# Nanobody design review: a *Bradyrhizobium* winged helix-turn-helix protein

Target, a winged helix-turn-helix domain-containing protein from *Bradyrhizobium*: MLRRPRLLAPSVLSLGNVELHLGSNEAVVADTKILLRRREALILGALLMRRDRVITRAALIEEIYGFDDEIESNTLEAQVSRLRKKLLELGGDVEIRSMRGIGYILRLAPPR

Starting nanobody, numbered sequentially along the chain: QVQLQESGGGLVQAGGSLRLSCVASGRTGSILYSVWFRQAPGKERKFVAAIFNGYTYYAESVKGRFTISRDNAKNTVHLQMNSLKPEDTAVYYCHSDDFDTYKHYWGKGTQVTVSS

Predicted complex (target, then binder):
């Protein structure tokens, strides 16, 4: 074999009905395909990779802002709010919880 | 419903230690995010330490001096406070977040006073 077969290991992170395709800004929410803004995709990816634990605000900033990125006029909170709204509007069954004093966690939304 | 009760506050000299406890009573079958906040007179309530799902988190000002822990059998969260400083003087509040019911709970607070 002159090269490895295409890796079928998932380059997709998921929780509930939400998927993020790694290496792109593409997500699927309740069977609806969308293109996320770069920061939103980075936030969603960071949250999806940290099951069952809080990602601190500082750690999330470090992961989504590059070494020489300007601090945008939008806060991290604004970016998270935008992502949260998109997930809700498209019928995602997950929620981004703000963890007072620390950061954020992504989890399955509780049943009603 | 869940009720939170703090204990362990008091007066201590600088360099001393105190151990705060927060006991949750009532229905406690869900995973709780437990946090200690503190509020000095005339100041905003500030984060001190938190525990969730076995992970612990600390404000930079207390890191290395304070340790948060949970005793699930007793539904109790502890804050061990060592090497206390006068700037640690505050009312300490226990707070819990119930992810399954969306309910938030606060204790009444316990006074910690560190004399120089």
């Amino acid at each position: 074999m002159l090269r490895r077969p295409r890796l079928l290991a998932p380059s997709v992170l998921s929780l509930g009905n939400v998927e993020l395709h790694l290496g792109s800004n593409e997500a699927v929410v309740a069977d609806t395909k969308i293109l996320l803004r770069r920061r939103e995709a980075l936030i969603l990816g960071a949250l999806l990779m940290r099951r069952d634990r809080v990602i601190t605000r500082a750690a999330l900033i470090e992961e989504i802002y590059g070494f020489d990125d300007e601090i945008e006029s939008n806060t991290l909170e604004a970016q998270v709010s935008r992502l949260r709204k998109k997930l809700l509007e498209l019928g995602g069954d997950v929620e981004i919880r703000s963890m007072r004093g620390i950061g954020y966690i992504l989890r399955l939304a509780p049943p009603r | 419903q869940v009720q939170l009760q703090e204990s362990g506050g008091g007066l201590v000299q600088a360099g001393g230690s105190l151990r705060l406890s927060c006991v949750a009573s009532g229905r406690t079958g869900s995973i709780l995010y437990s946090v200690w906040f503190r509020q000095a007179p005339g100041k905003e309530r500030k984060f001190v330490a938190a525990i969730f799902n076995g992970y612990t988190y600390y404000a930079e000002s207390v890191k290395g001096r304070f340790t948060i822990s949970r005793d699930n059998a007793k539904n109790t969260v502890h804050l061990q406070m060592n090497s206390l400083k006068p700037e640690d003087t505050a009312v300490y509040y226990c707070h819990s977040d119930d992810f399954d019911t969306y309910k938030h709970y606060w204790g009444k607070g316990t006074q910690v006073t560190v004399s120089s």

All structures and binding outcomes here were computed rather than measured, so each is a prediction.

## The three CDR loops

Modelling placed the first mutant, Asn53Val in binder CDR2 with Asp97Glu in CDR3, below the starting design, which remained the running best. Neither had a reliable pose, so contacts could not explain the difference.

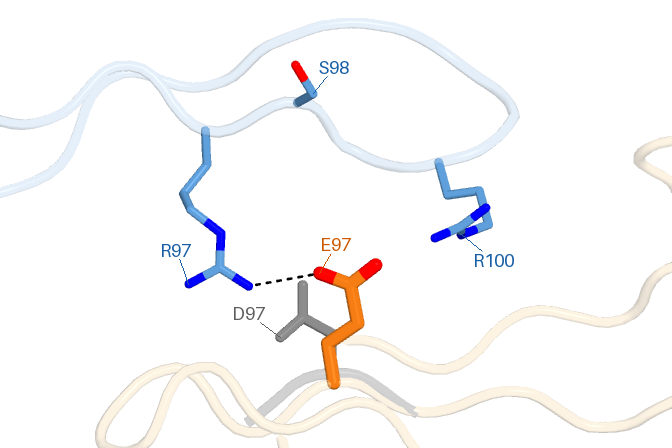
Binder Asp97Glu is shown with target Arg97 and Arg100, the old side chain gray, the new one orange and target residues blue. The close-ups each come from a single predicted structure, whose polar contacts are dashed; some don't hold up in repeat predictions, and the text doesn't count them.

Tyr102Lys, in CDR3, lowered predicted affinity. It exchanged an aromatic ring for a positive charge, but the binder's placement remained too uncertain to interpret.

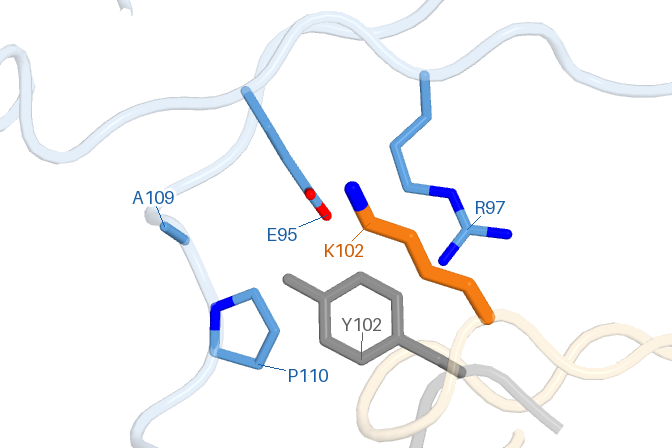
Binder Tyr102Lys is shown with target Glu95, Arg97 and Pro110.

The mutant combining Tyr33Leu, Tyr55Thr and His104Lys, one in each CDR, showed poorer predicted binding. Again no dependable pose emerged, and no single mutation could be blamed.

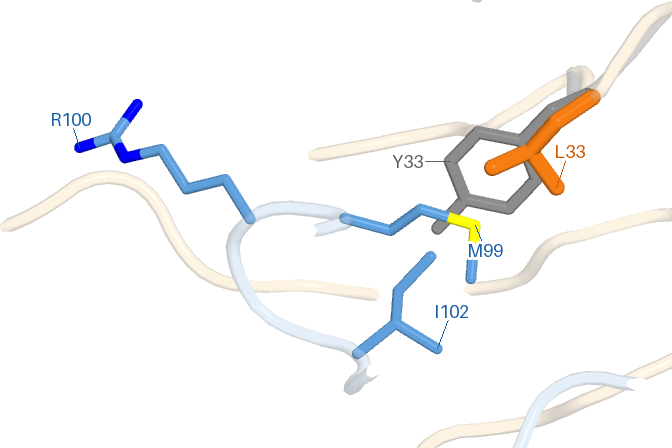
Binder Tyr33Leu is shown with target Met99, Arg100 and Ile102.

For His104Glu, in CDR3, predicted affinity rose relative to the running best. The model now settled into a defined pose, with the new glutamate forming a salt bridge to Arg100 in a target loop. Pairing that positive charge probably helped anchor the binder. This mutant became the running best.

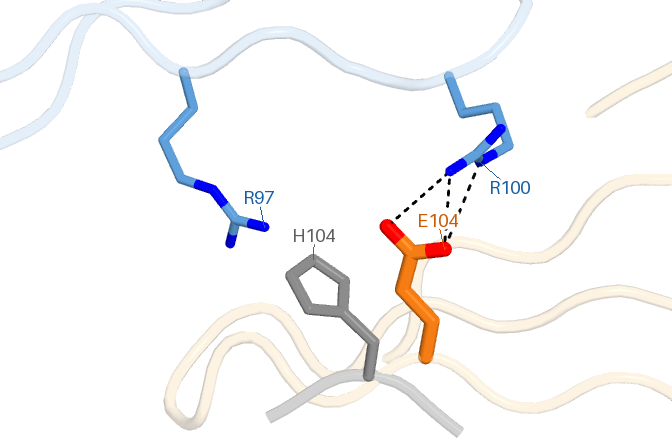
Binder His104Glu is shown with target Arg97 and Arg100.

## Aromatic residues of CDR1 and CDR2

With Phe52Pro and Tyr55Leu in CDR2, the binder was predicted to fall far short of the running best. Binder Phe52 had rested on target Ile105, and binder Tyr55 on target Arg53. Without these rings the pose became uncertain. Lost packing or a proline-constrained backbone could have been responsible.

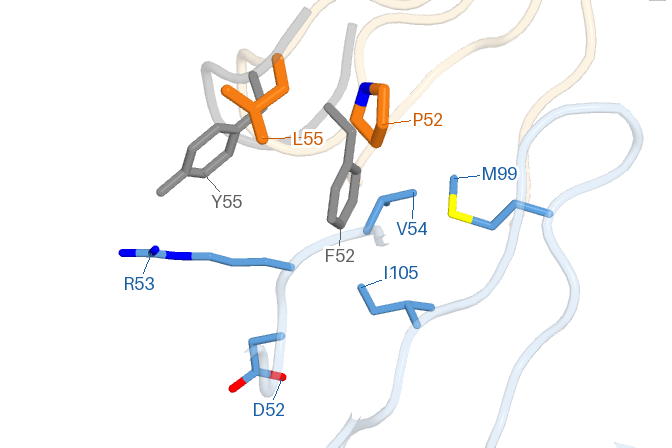
Binder Phe52Pro and Tyr55Leu are shown with target Asp52, Arg53, Val54 and Ile105.

The calculations put Tyr33His, in CDR1, below the running best. The tyrosine had lain against target Met99, Arg100 and Ile102 and hydrogen-bonded to the Arg100 backbone. Histidine gave no reliable pose, perhaps because its shorter, more polar side chain could not do both jobs.

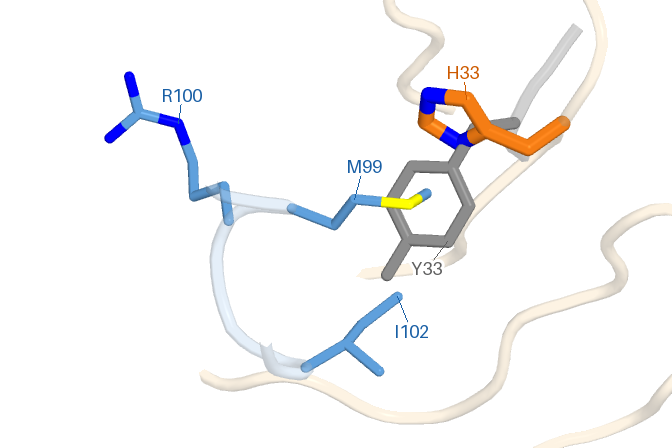
Binder Tyr33His is shown with target Met99, Arg100 and Ile102.

Tyr33Glu sharply reduced predicted affinity. The pose was again unresolved. Although target Arg100 was nearby, a carboxylate was presumably a poor substitute for a ring against the greasy target Met99 and Ile102.

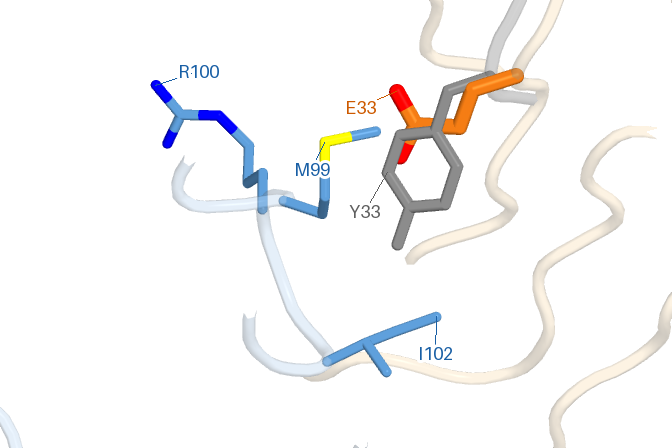
Binder Tyr33Glu, overlaid on the earlier pose, is shown with target Met99, Arg100 and Ile102.

## The target's strands and neighboring loops

The Phe99Trp mutant, in CDR3, showed better predicted binding. Tryptophan kept the phenylalanine's packing on target strand residues Arg97, Met99, Ile105 and Arg107, and added backbone hydrogen bonds to both arginines. Elsewhere, binder Phe52 gained contact with target Arg53 and Val54, and binder Tyr57 with target Thr56. Binder Tyr33 stopped packing on target Arg100, and binder Tyr102 on target Pro110. The larger ring seemed to seat the binder better overall, and it was carried forward.

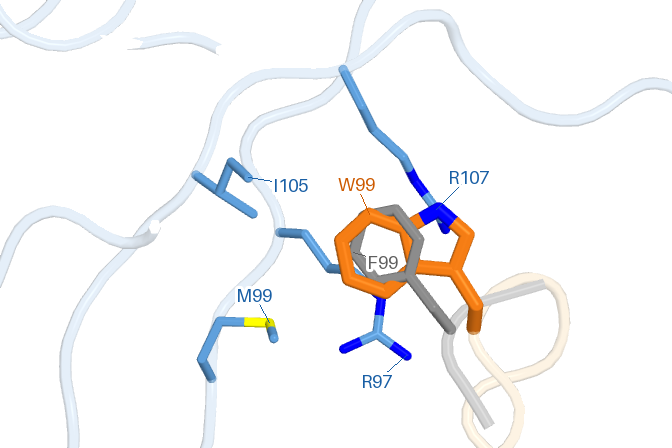
Binder Phe99Trp is shown with target Arg97, Met99, Ile105 and Arg107.

For Tyr57Phe, in CDR2, computed affinity fell steeply. The tyrosine had hydrogen-bonded to the backbone of target Val54 while touching target Val54, Thr56 and Ile102. Removing only its hydroxyl left no trustworthy pose, suggesting that this bond helped position the loop.

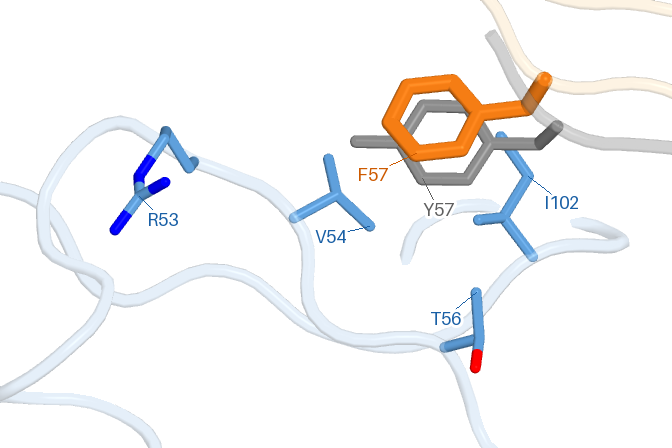
Binder Tyr57Phe is shown with target Val54, Thr56 and Ile102.

With Phe52Val in place, the binder underperformed the running best in the model. The ring had spanned target Arg53, Val54 and Ile105, whereas valine reached only Val54. Binder Ala50 also lost target Ile102, and binder Tyr55 lost its hydrogen bond and packing with target Asp52. Valine was probably too small to support this patch.

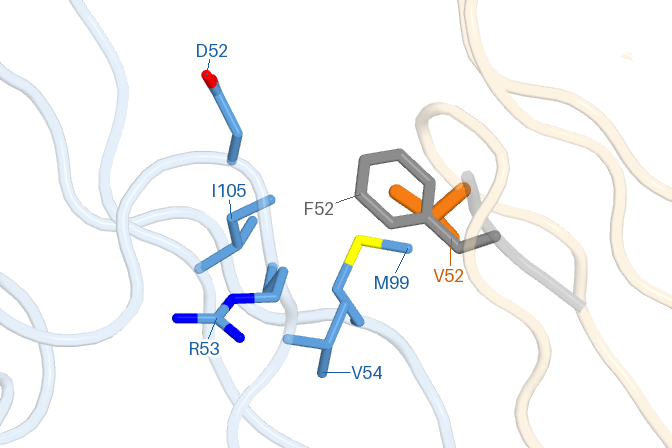
Binder Phe52Val is shown with target Arg53, Val54 and Ile105.

Modelling ranked Asn53Arg with Tyr102Lys above the running best. At binder position 102, a hydrogen bond to target Glu95 became a salt bridge, and packing on target Arg97 persisted. At binder position 53, a hydrogen bond to the target Asp52 backbone gave way to a glancing contact. Binder Phe52 gained target Met99, while binder Asp98 lost a backbone hydrogen bond to target Arg97.

The new charge pair was a plausible contributor, but the two mutations were not separated on this background. Tyr102Lys alone had fared worse in the starting design, so any benefit appeared to depend on context. Both mutations were kept.

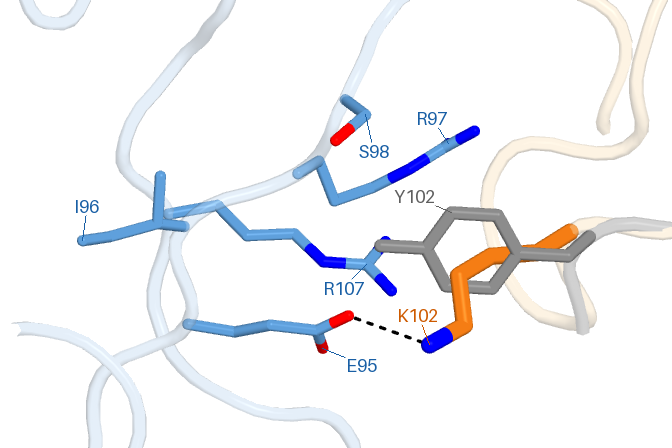
Binder Tyr102Lys is shown with target Glu95, Arg97 and Arg107.

Together, Tyr55Gln, Asp97Ser and Glu104Pro greatly lowered predicted affinity. Binder Tyr55 had hydrogen-bonded to target Asp52 and packed on target Asp52 and Arg53. Binder Asp97 and Glu104 had formed salt bridges with target Arg97 and Arg100, respectively. The mutant removed the ring and both charges and had no settled pose, leaving each mutation's share unknown.

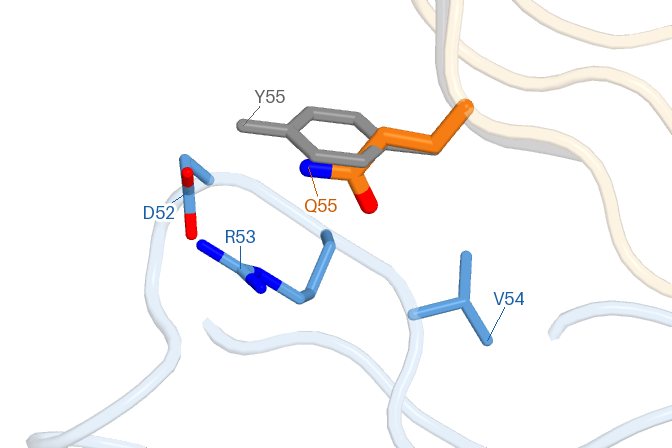
Binder Tyr55Gln, overlaid on the earlier pose, is shown with target Asp52, Arg53 and Val54.

## Binder position 57 and CDR1

Tyr57Phe, tried on the newer running best, showed much poorer predicted binding. This time a pose survived, and the ring kept all three packing partners but lost the hydrogen bond to target Val54. Binder Phe52 also parted from target Arg53, and binder Tyr55 from target Asp52. The hydroxyl thus appeared to hold neighboring CDR2 residues in place as well.

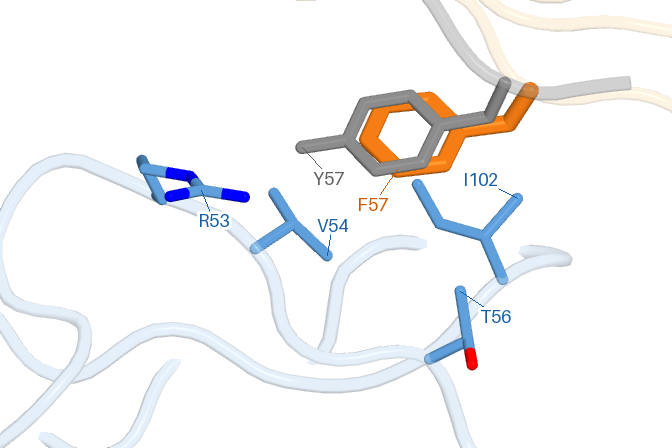
Binder Tyr57Phe is shown with target Arg53, Val54, Thr56 and Ile102.

For Gly29Ser combined with Tyr57Phe, expected affinity dropped far below the running best. Neither residue at binder position 29, in CDR1, made lasting contact with the target. The losses seen with Tyr57Phe alone recurred, and the ring also left target Thr56. The missing hydroxyl was probably explanation enough.

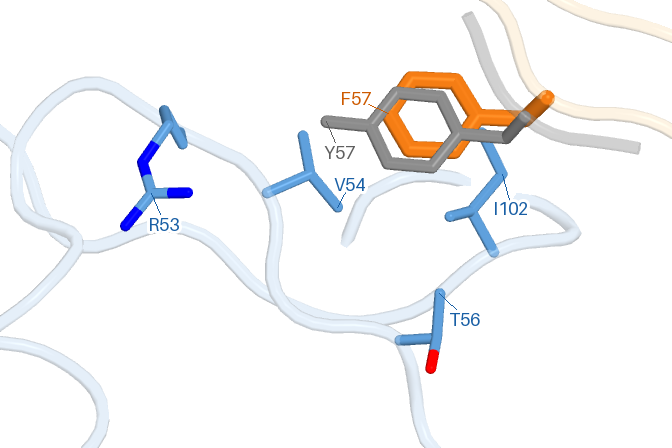
Binder Tyr57Phe is shown with target Val54, Thr56 and Ile102.

With Ser34Asn in CDR1, the binder was predicted to trail the running best by a wide margin. Neither side chain touched the target consistently. However, the adjacent binder Tyr33 lost its hydrogen bond to target Arg100 and its packing on target Ile102, and binder Tyr55 stopped packing on target Asp52. The bulkier asparagine may have acted indirectly by displacing Tyr33.

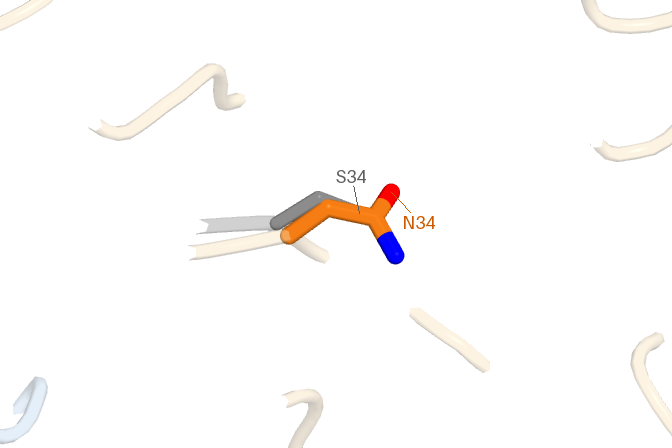
Binder Ser34Asn is shown, with no target residue close enough to be drawn.

## CDR3 and CDR2 along the target's strands

The calculations placed Trp99Tyr far below the running best. Tryptophan's four packing partners and two backbone hydrogen bonds gave way to an uncertain pose. Since phenylalanine had also ranked below tryptophan, the site seemed to prefer the broader double ring.

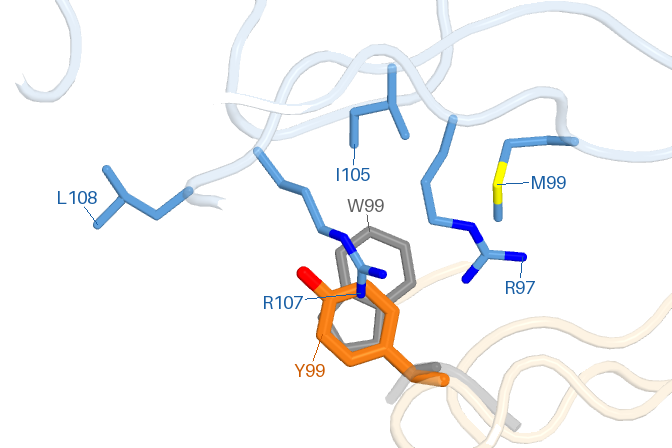
Binder Trp99Tyr, overlaid on the earlier pose, is shown with target Arg97, Met99, Ile105 and Arg107.

Phe52Leu cut predicted affinity substantially. Phenylalanine had by now covered target Arg53, Val54, Met99 and Ile105, while leucine only grazed Val54 and Ile105. Binder Tyr55 lost target Asp52, and binder His95 lost target Arg100. As with valine, hydrophobicity alone seemed unable to replace the ring's reach and flat shape.

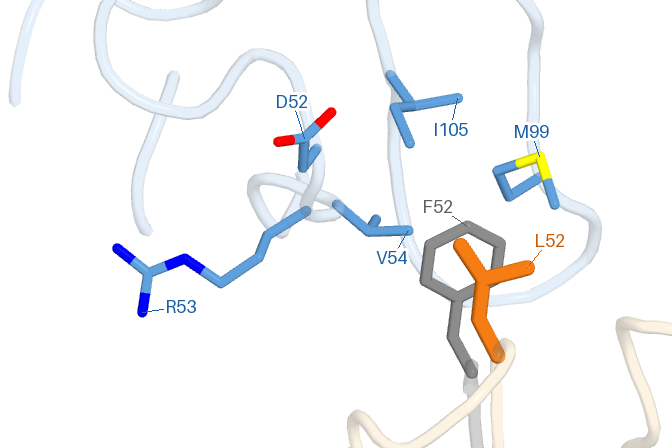
Binder Phe52Leu is shown with target Arg53, Val54, Met99 and Ile105.

The CDR3 mutant combining His95Tyr, Asp98Glu and Asp100Val showed better predicted binding. Binder Tyr95 packed on target Arg100, as histidine had. Binder Glu98 made a backbone hydrogen bond to target Arg97, which aspartate had only brushed. Binder Val100 replaced faint contacts with a backbone hydrogen bond to target Arg107 and packing on target Pro110, a nonpolar ring suited to valine. CDR3 probably fitted the strands more closely, though no mutation could be credited individually. All three were kept.

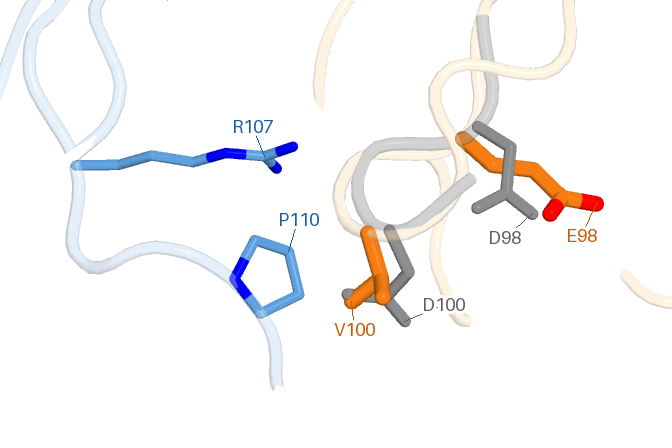
Binder Asp100Val and Asp98Glu are shown with target Arg107 and Pro110.

## The resulting interface

That mutant was the best overall, with a confidently modelled interface and far better predicted binding than the start. It carried Asn53Arg, His95Tyr, Asp98Glu, Phe99Trp, Asp100Val, Tyr102Lys and His104Glu.

Final sequence: QVQLQESGGGLVQAGGSLRLSCVASGRTGSILYSVWFRQAPGKERKFVAAIFRGYTYYAESVKGRFTISRDNAKNTVHLQMNSLKPEDTAVYYCYSDEWVTKKEYWGKGTQVTVSS

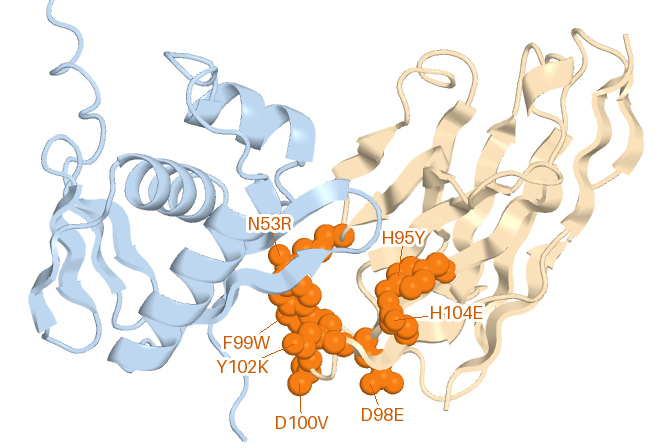
The final complex is shown with the target pale blue, the binder pale orange and side chains that differ from the start as orange spheres.

## What this target wants from a binder

The predictions favored aromatic coverage of target Val54, Met99, Ile102 and Ile105. On the binder, that meant tryptophan at 99, phenylalanine at 52, and tyrosines at 33 and 57 that also hydrogen-bonded to the target backbone. Binder Tyr55 engaged target Asp52, although it was never mutated alone. Binder framework residues Phe37, Phe47 and Trp106, all untested, packed on the target's Arg100–Ile102 loop.

Around this core, the models favored complementary charges: binder Glu104 with target Arg100, binder Asp97 with target Arg97, and binder Lys102 with target Glu95. Only Glu104 had independent support, and Lys102 sat close to the like charge of target Arg107. Backbone hydrogen bonds from binder positions 98–100 to target Arg97 and Arg107 completed the interface.

The predictions argued against smaller side chains at binder positions 52 and 99, histidine or glutamate at 33, removing the hydroxyl at 57, and replacing Ser34 with the larger asparagine.